# Design review: a nanobody against a Streptomyces PadR family regulator

The target is a PadR family transcriptional regulator from Streptomyces.

Target sequence: MSLNAPQGPEGPDTAPAAAPLPRLGWRTQSVLYVLLNDPTREVWPYWVDKRAKPRSDSAPILKRLAQAGWLTVRRETGERNARVLYRLTEAGEALAREAVQRPVKWPDNVAHHRPSS

Starting nanobody, numbered sequentially along the chain: QVQLVESGGGLVQPGGSLRLSCAASGFDFSRSAMNWVRQPPGKGLEWVSDIGAFLNRTTYADSVEGRFTIIRDNDKKMVYLQMTSLKTEDTAVYYCARGPPPPDPDEDLSELEYEGQGTQVTVSS

Here is the predicted structure of the unmutated complex.
Amino acid sequence: MSLNAPQGPEGPDTAPAAAPLPRLGWRTQSVLYVLLNDPTREVWPYWVDKRAKPRSDSAPILKRLAQAGWLTVRRETGERNARVLYRLTEAGEALAREAVQRPVKWPDNVAHHRPSS
Amino acid sequence: QVQLVESGGGLVQPGGSLRLSCAASGFDFSRSAMNWVRQPPGKGLEWVSDIGAFLNRTTYADSVEGRFTIIRDNDKKMVYLQMTSLKTEDTAVYYCARGPPPPDPDEDLSELEYEGQGTQVTVSS
């Protein structure tokens, strides 16, 4: 009796569904609040950094969210200083809405930045 | 196609109140950030207020905070601006706009989409 592990997902024309994050910190929640304020738009790391409260380095968070399938990712075409552009997927938006409701401790010195909680 | 139709402007005396409306169509309204901007006579555009798509987070320009309230109704695809304690310096054409608020009050408004004709508010004795 052997159980074969399933093969990985197919090629680039079928993306895997979004996966839950194994860990969720307050910095990730801060970035998710920015994304959820206008989930239909493409964003880039500097754009998010200026809007995150407190201001933070969002690039690693955006990359991890994209790797989990919460964001699409593309590079601007034809641009001299091409940005990496991210946008919430439909599944990622649903997961983000749930994630910001989780009881994550925000450090005392930044807790006043947490929206409506 | 995106349409934004502003209404509710008029002539009021200082200290008066007025409620502006914006009817939106042609985009996913419930998932868009919405703004009010204004253009005083002979001046450039000035950002007034925004309301986000999540938790109805609002922010206001310092000049209107405490006097104006932005409200959204996703079922009706409407944005409102409730104005109270109006001053002569609030005289302007008011536009609603789709897009993210500026991160800094001095920031350029280039990311905002405003396509309506606006509605005139005149505050005069």

All structures and binding outcomes described here come from computation, and none has been measured.

## Mutant 1: S32K

The binder's S32, in CDR1, only grazes D38 and T40 in a loop of the target. With lysine in its place, the mutant scores above the starting design, and S32K enters the parent sequence.

K32 forms a salt bridge with target D38. The same aspartate also gains a hydrogen bond from the backbone of binder A33 and a contact with binder P100. The long, positive side chain probably supplies a charge pairing that serine cannot, and may help the neighbouring binder residues settle around D38.

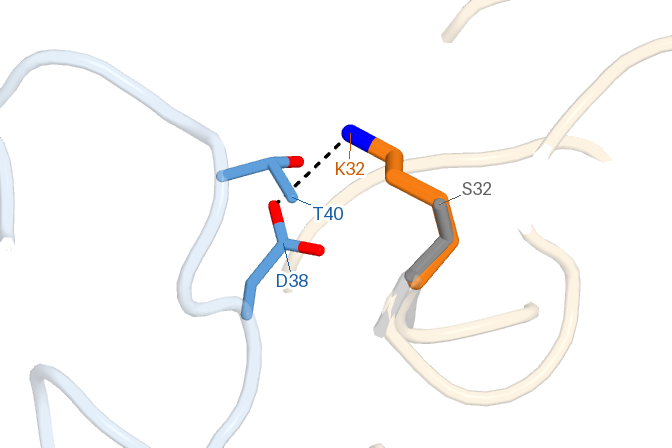
S32K beside target D38 and T40, with the old side chain in gray, the new one in orange and target residues in blue. Dashes in these pictures mark polar contacts in a single prediction; the discussion ignores those that don't recur across predictions.

## Mutant 2: R31S

Next along CDR1, binder R31 lies against target T40 and forms a salt bridge with E93 on a target helix. Shortened to serine, it gives a mutant predicted to bind far more weakly than the parent sequence, so R31 stays.

S31 makes only glancing contact with target D38, P39 and T40. The salt bridge is gone, and binder A33 loses both its hydrogen bond and its packing with D38. This suggests that the arginine helps hold CDR1 against the target loop as well as pairing with E93.

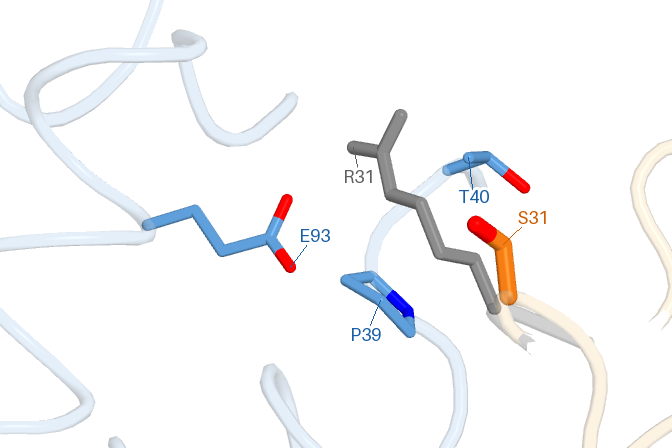
R31S with target P39, T40 and E93.

## Mutant 3: K32Y

This change replaces binder K32, the salt-bridge partner of target D38, with tyrosine. The mutant scores below the parent sequence and is set aside.

Y32 rests against target T40. Target D38 loses the salt bridge, the hydrogen bond from binder A33 and the contact with binder P100, and binder L55 parts from target S117. Binder E111 gains a hydrogen bond to target W47 and a salt bridge with target R51, but these apparently do not make up the difference. A neutral ring seems a poor substitute for a positive charge beside D38.

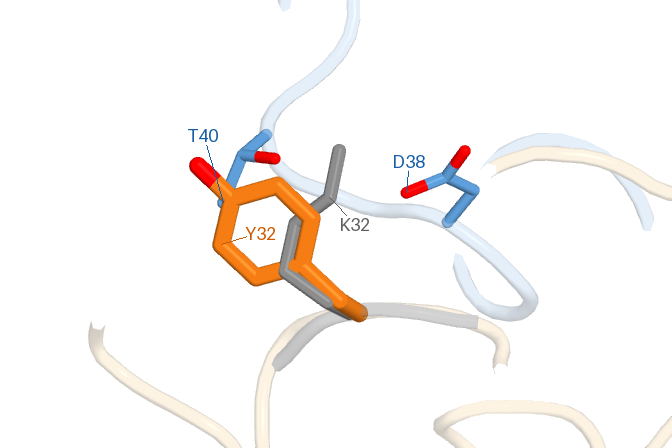
K32Y with target D38 and T40.

## Mutant 4: P103W

In CDR3, binder P103 sits against the target's helical residues K50 and R51. Tryptophan here scores far below the parent sequence, which keeps its proline.

W103 touches the same residues, so the contacts do not explain the drop. One possibility is that proline's restricted backbone holds this proline-rich loop in a useful shape.

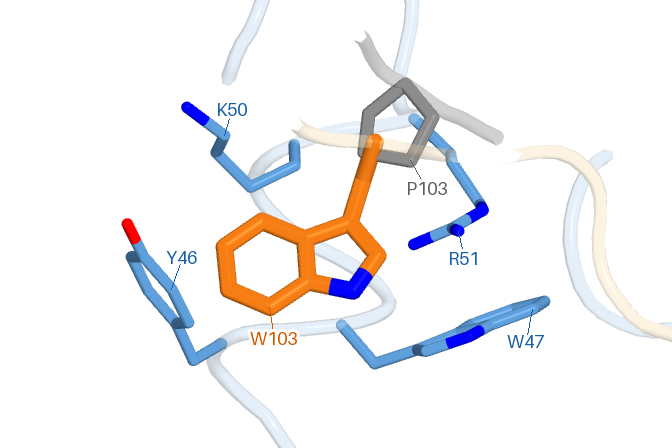
P103W with target Y46, W47, K50 and R51.

## Mutant 5: P100A

Binder P100, earlier in CDR3, contacts target D38, R41 and W47. The alanine mutant is predicted to bind far more tightly, and the parent sequence now carries both S32K and P100A.

A100 stays against target D38 and W47, gives up R41, and adds a backbone hydrogen bond to D38. Proline has no amide hydrogen to donate, so the likely explanation is that alanine supplies one next to the aspartate while remaining small enough to fit.

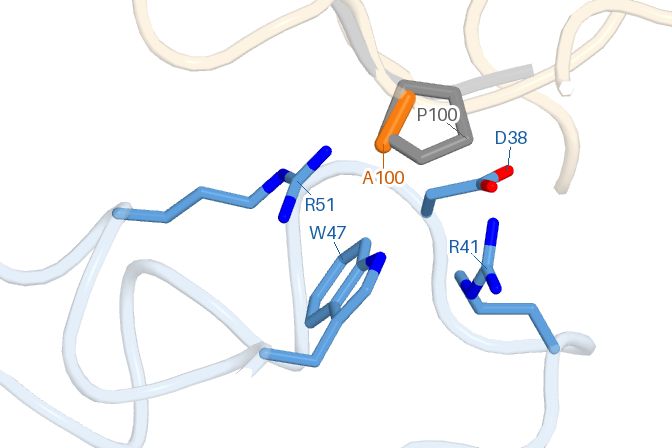
P100A with target D38, R41, W47 and R51.

## Mutant 6: A100F

Phenylalanine replaces binder A100, which touches target D38 and W47 and hydrogen-bonds to D38 through its backbone. The result scores far below the parent sequence, and alanine is retained.

F100 reaches a wider patch of the target, comprising V34, N37, D38, W47 and R51, and binder A53 gains a backbone hydrogen bond to N37. However, neither position 100 nor binder A33 keeps its backbone hydrogen bond to D38. A33 also loses its packing there, and A53 comes away from target P39. The ring probably wedges the binder out of its close fit around D38, at a cost that the added surface does not repay.

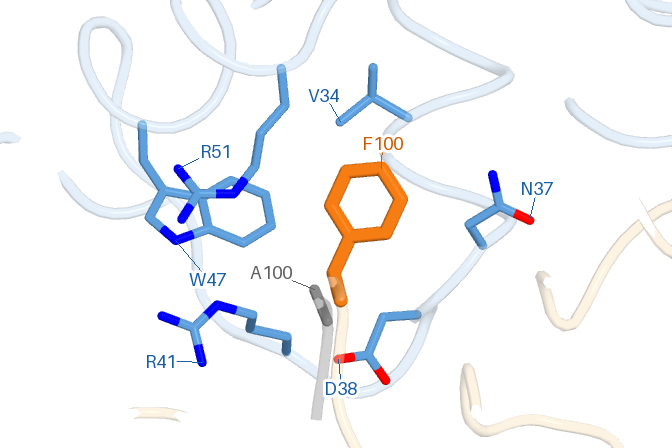
A100F with target V34, N37, D38, R41, W47 and R51.

## Mutant 7: R31Y

Binder R31, which contacts target T40 and pairs with target E93, becomes tyrosine. Predicted binding is far weaker than for the parent sequence, and the change is dropped.

The mutant cannot be placed reliably on the target, so its contacts are unknown. Loss of the positive charge facing E93 is a plausible cause, as it is for serine.

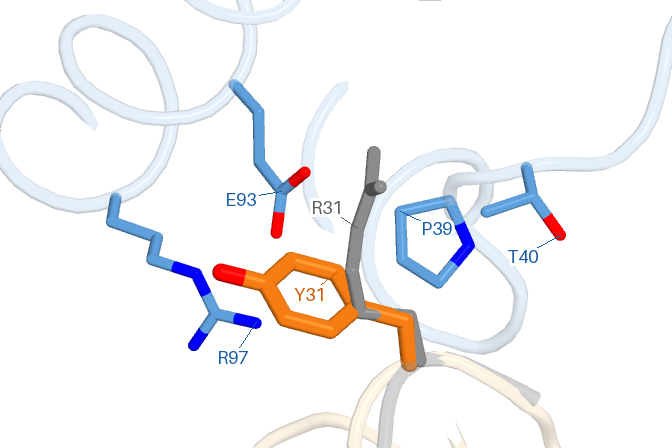
R31Y with target P39, T40, E93 and R97.

## Mutant 8: L55F

In CDR2, binder L55 brushes target Y33, along with P115 and S116 near the target's C-terminus. Phenylalanine at this position scores below the parent sequence, so leucine remains.

F55 makes fuller contact with target Y33. Aromatic rings often pair favorably, and the contacts leave this decline unexplained. The more rigid side chain may simply be harder to accommodate.

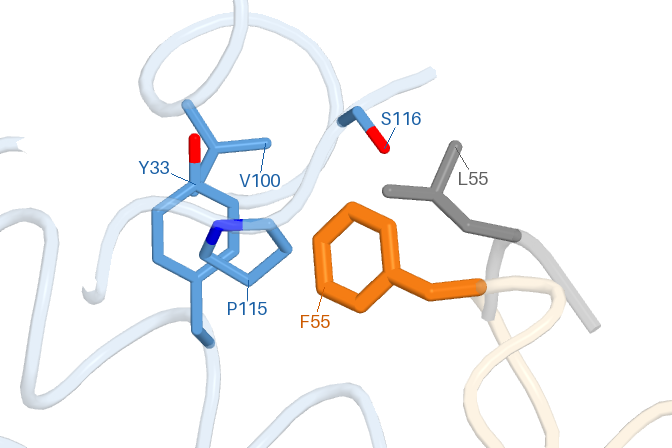
L55F with target Y33, V100, P115 and S116.

## Mutant 9: G52Y

Binder G52, also in CDR2, has only marginal contact with target N37. A change to tyrosine is predicted to bind far more weakly than the parent sequence and is not carried forward.

Y52 lies against N37, and no lost contact accounts for the result. Glycine fits tight spaces and adopts backbone angles that other residues disfavor, and either property could matter here.

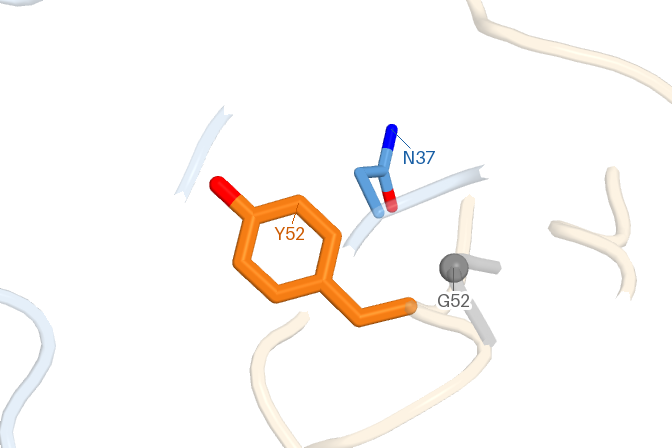
G52Y with target N37.

## Mutant 10: G99R

Arginine is introduced at binder G99, a CDR3 residue that just skims target D38. This mutant scores far below the parent sequence, which stays as it is.

R99 ends up near the target's R41, another positive side chain. Binder K32 trades its salt bridge with D38 for a hydrogen bond to target T40, and binder R57 comes close to the like charge of target K53. Target R51 loses its hydrogen bond with the backbone of binder P101 and its contact with binder P103. Repulsion and added bulk probably combine to disturb the interface. Being near D38 is evidently not enough to make a position suitable for a positive charge.

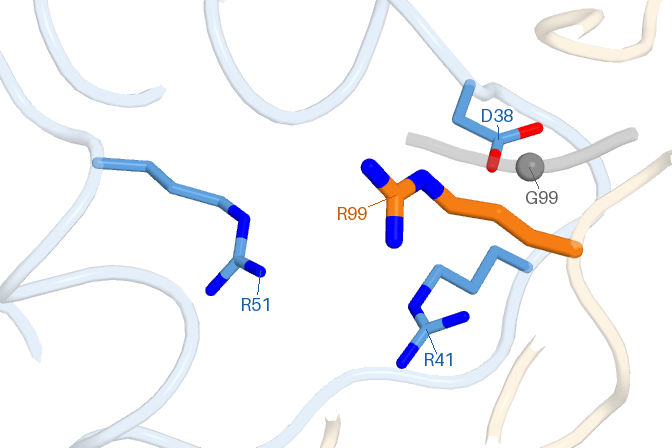
G99R with target D38, R41 and R51.

## Mutant 11: P103W

Binder P103 still rests on target K50 and R51, and the tryptophan change is now made with A100 in the loop. It again scores far below the parent sequence and is discarded.

W103 lies along K50 and hydrogen-bonds to its backbone, but no longer contacts R51, while binder A53 loses target P39. Since tryptophan fares poorly in both backgrounds despite making different contacts, loop shape or side-chain bulk is a likelier cause than any single lost interaction.

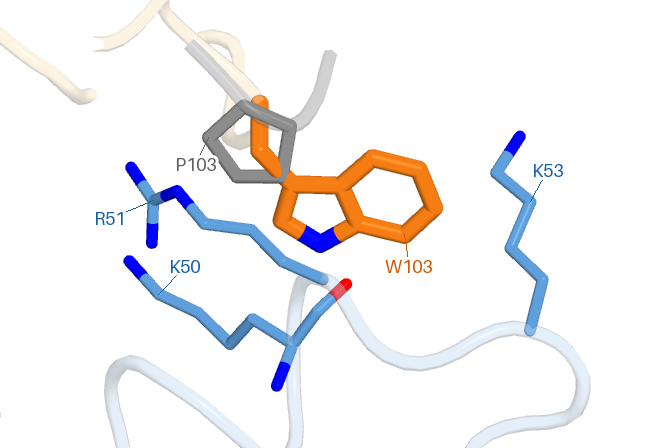
P103W with target K50, R51 and K53.

## Mutant 12: R31T

Threonine takes the place of binder R31, which spans target T40 and E93. The mutant is predicted to bind far more weakly, and the parent sequence keeps arginine.

The modelled complex is too uncertain to interpret in detail. Threonine is short and neutral, so it presumably can neither reach E93 nor complement its charge.

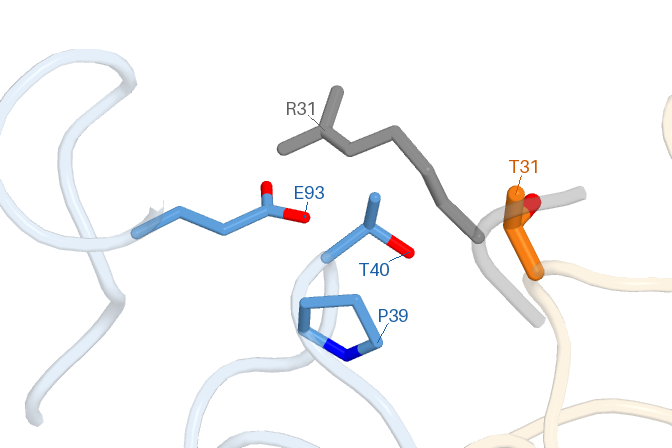
R31T with target P39, T40 and E93.

## Mutant 13: A33V

Binder A33, in CDR1, sits against target D38 and forms a backbone hydrogen bond with it. With valine there, the design scores far below the parent sequence, so alanine stays.

V33 still touches D38, but its hydrogen bond is absent. Binder K32 loses its salt bridge and hydrogen-bonds to target T40 instead, and binder A100 loses both its hydrogen bond and its packing with D38. The site appears so snug that even a small branched side chain displaces the aspartate from its partners in both CDR1 and CDR3.

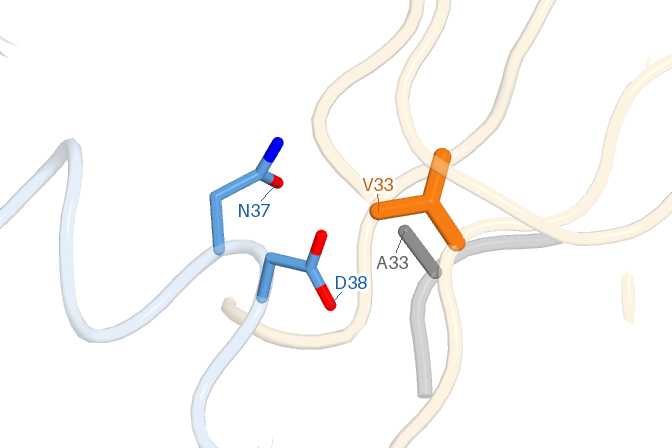
A33V with target N37 and D38.

## Mutant 14: G52N

This change puts asparagine at binder G52, which lightly touches target N37. The prediction is for far weaker binding than the parent sequence, and glycine is kept.

N52 both contacts and hydrogen-bonds to N37, while binder P101 loses its backbone hydrogen bond to target R51. These shifts alone hardly explain so large a fall. Tyrosine and asparagine both add contact with N37 and both fare badly, which points to a need for glycine's small size or backbone freedom.

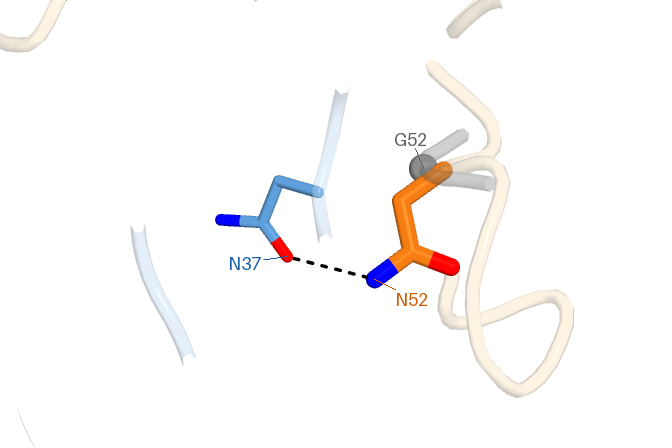
G52N with target N37.

## Mutant 15: R31D

Aspartate reverses the charge of binder R31, the residue that leans on target T40 and bridges to target E93. The mutant scores far below the parent sequence and is not adopted.

No dependable binding geometry emerges. Aspartate might repel E93, but neutral replacements also score far lower, so the loss of arginine's reach and positive charge is the simpler inference.

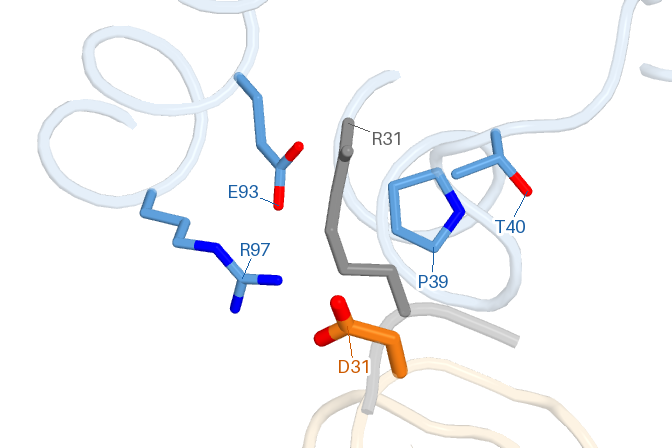
R31D with target P39, T40, E93 and R97.

## The final design

The best design overall carries S32K and P100A. It scores far above the starting nanobody, and its interface is predicted with confidence.

Final sequence: QVQLVESGGGLVQPGGSLRLSCAASGFDFSRKAMNWVRQPPGKGLEWVSDIGAFLNRTTYADSVEGRFTIIRDNDKKMVYLQMTSLKTEDTAVYYCARGAPPPDPDEDLSELEYEGQGTQVTVSS

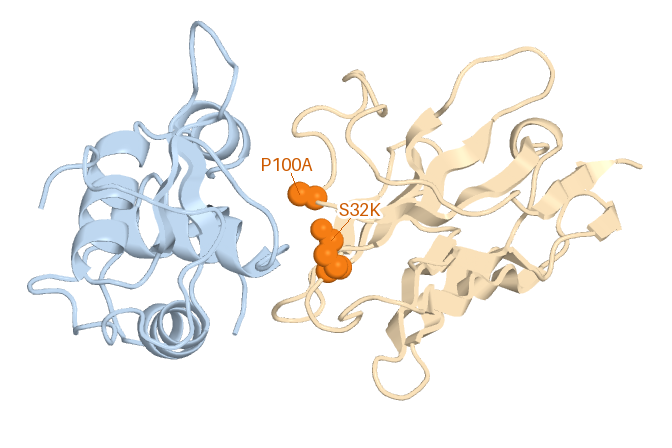
The whole final complex, with the target in pale blue, the binder in pale orange and the side chains changed by S32K and P100A as orange spheres.

## What this target wants from a binder

The predictions favor a binder that closely surrounds target D38, with lysine at binder position 32 for a salt bridge and alanines at 33 and 100 for backbone hydrogen bonds. They also favor arginine at binder position 31, reaching past target T40 to E93. Serine, threonine, tyrosine and aspartate all score far below it.

Around this centre, binder A53 meets target N37 backbone to backbone and touches P39. Binder F54 lies against target Y33, L36, R97 and V100, and binder R57 against target P115. Binder P101, P103 and E107 engage the target's K50 and R51 through a backbone hydrogen bond, packing and a salt bridge. The modelled contacts suggest keeping a hydrophobic ring at 54 and an acid at 107, although neither position is varied here.

On the binder, the predictions favor glycine at 52 and 99, leucine over phenylalanine at 55, and proline over tryptophan at 103. They disfavor added bulk at 33 or 100, a positive charge beside target R41, and new contacts gained at the expense of the hydrogen bonds and salt bridge to target D38.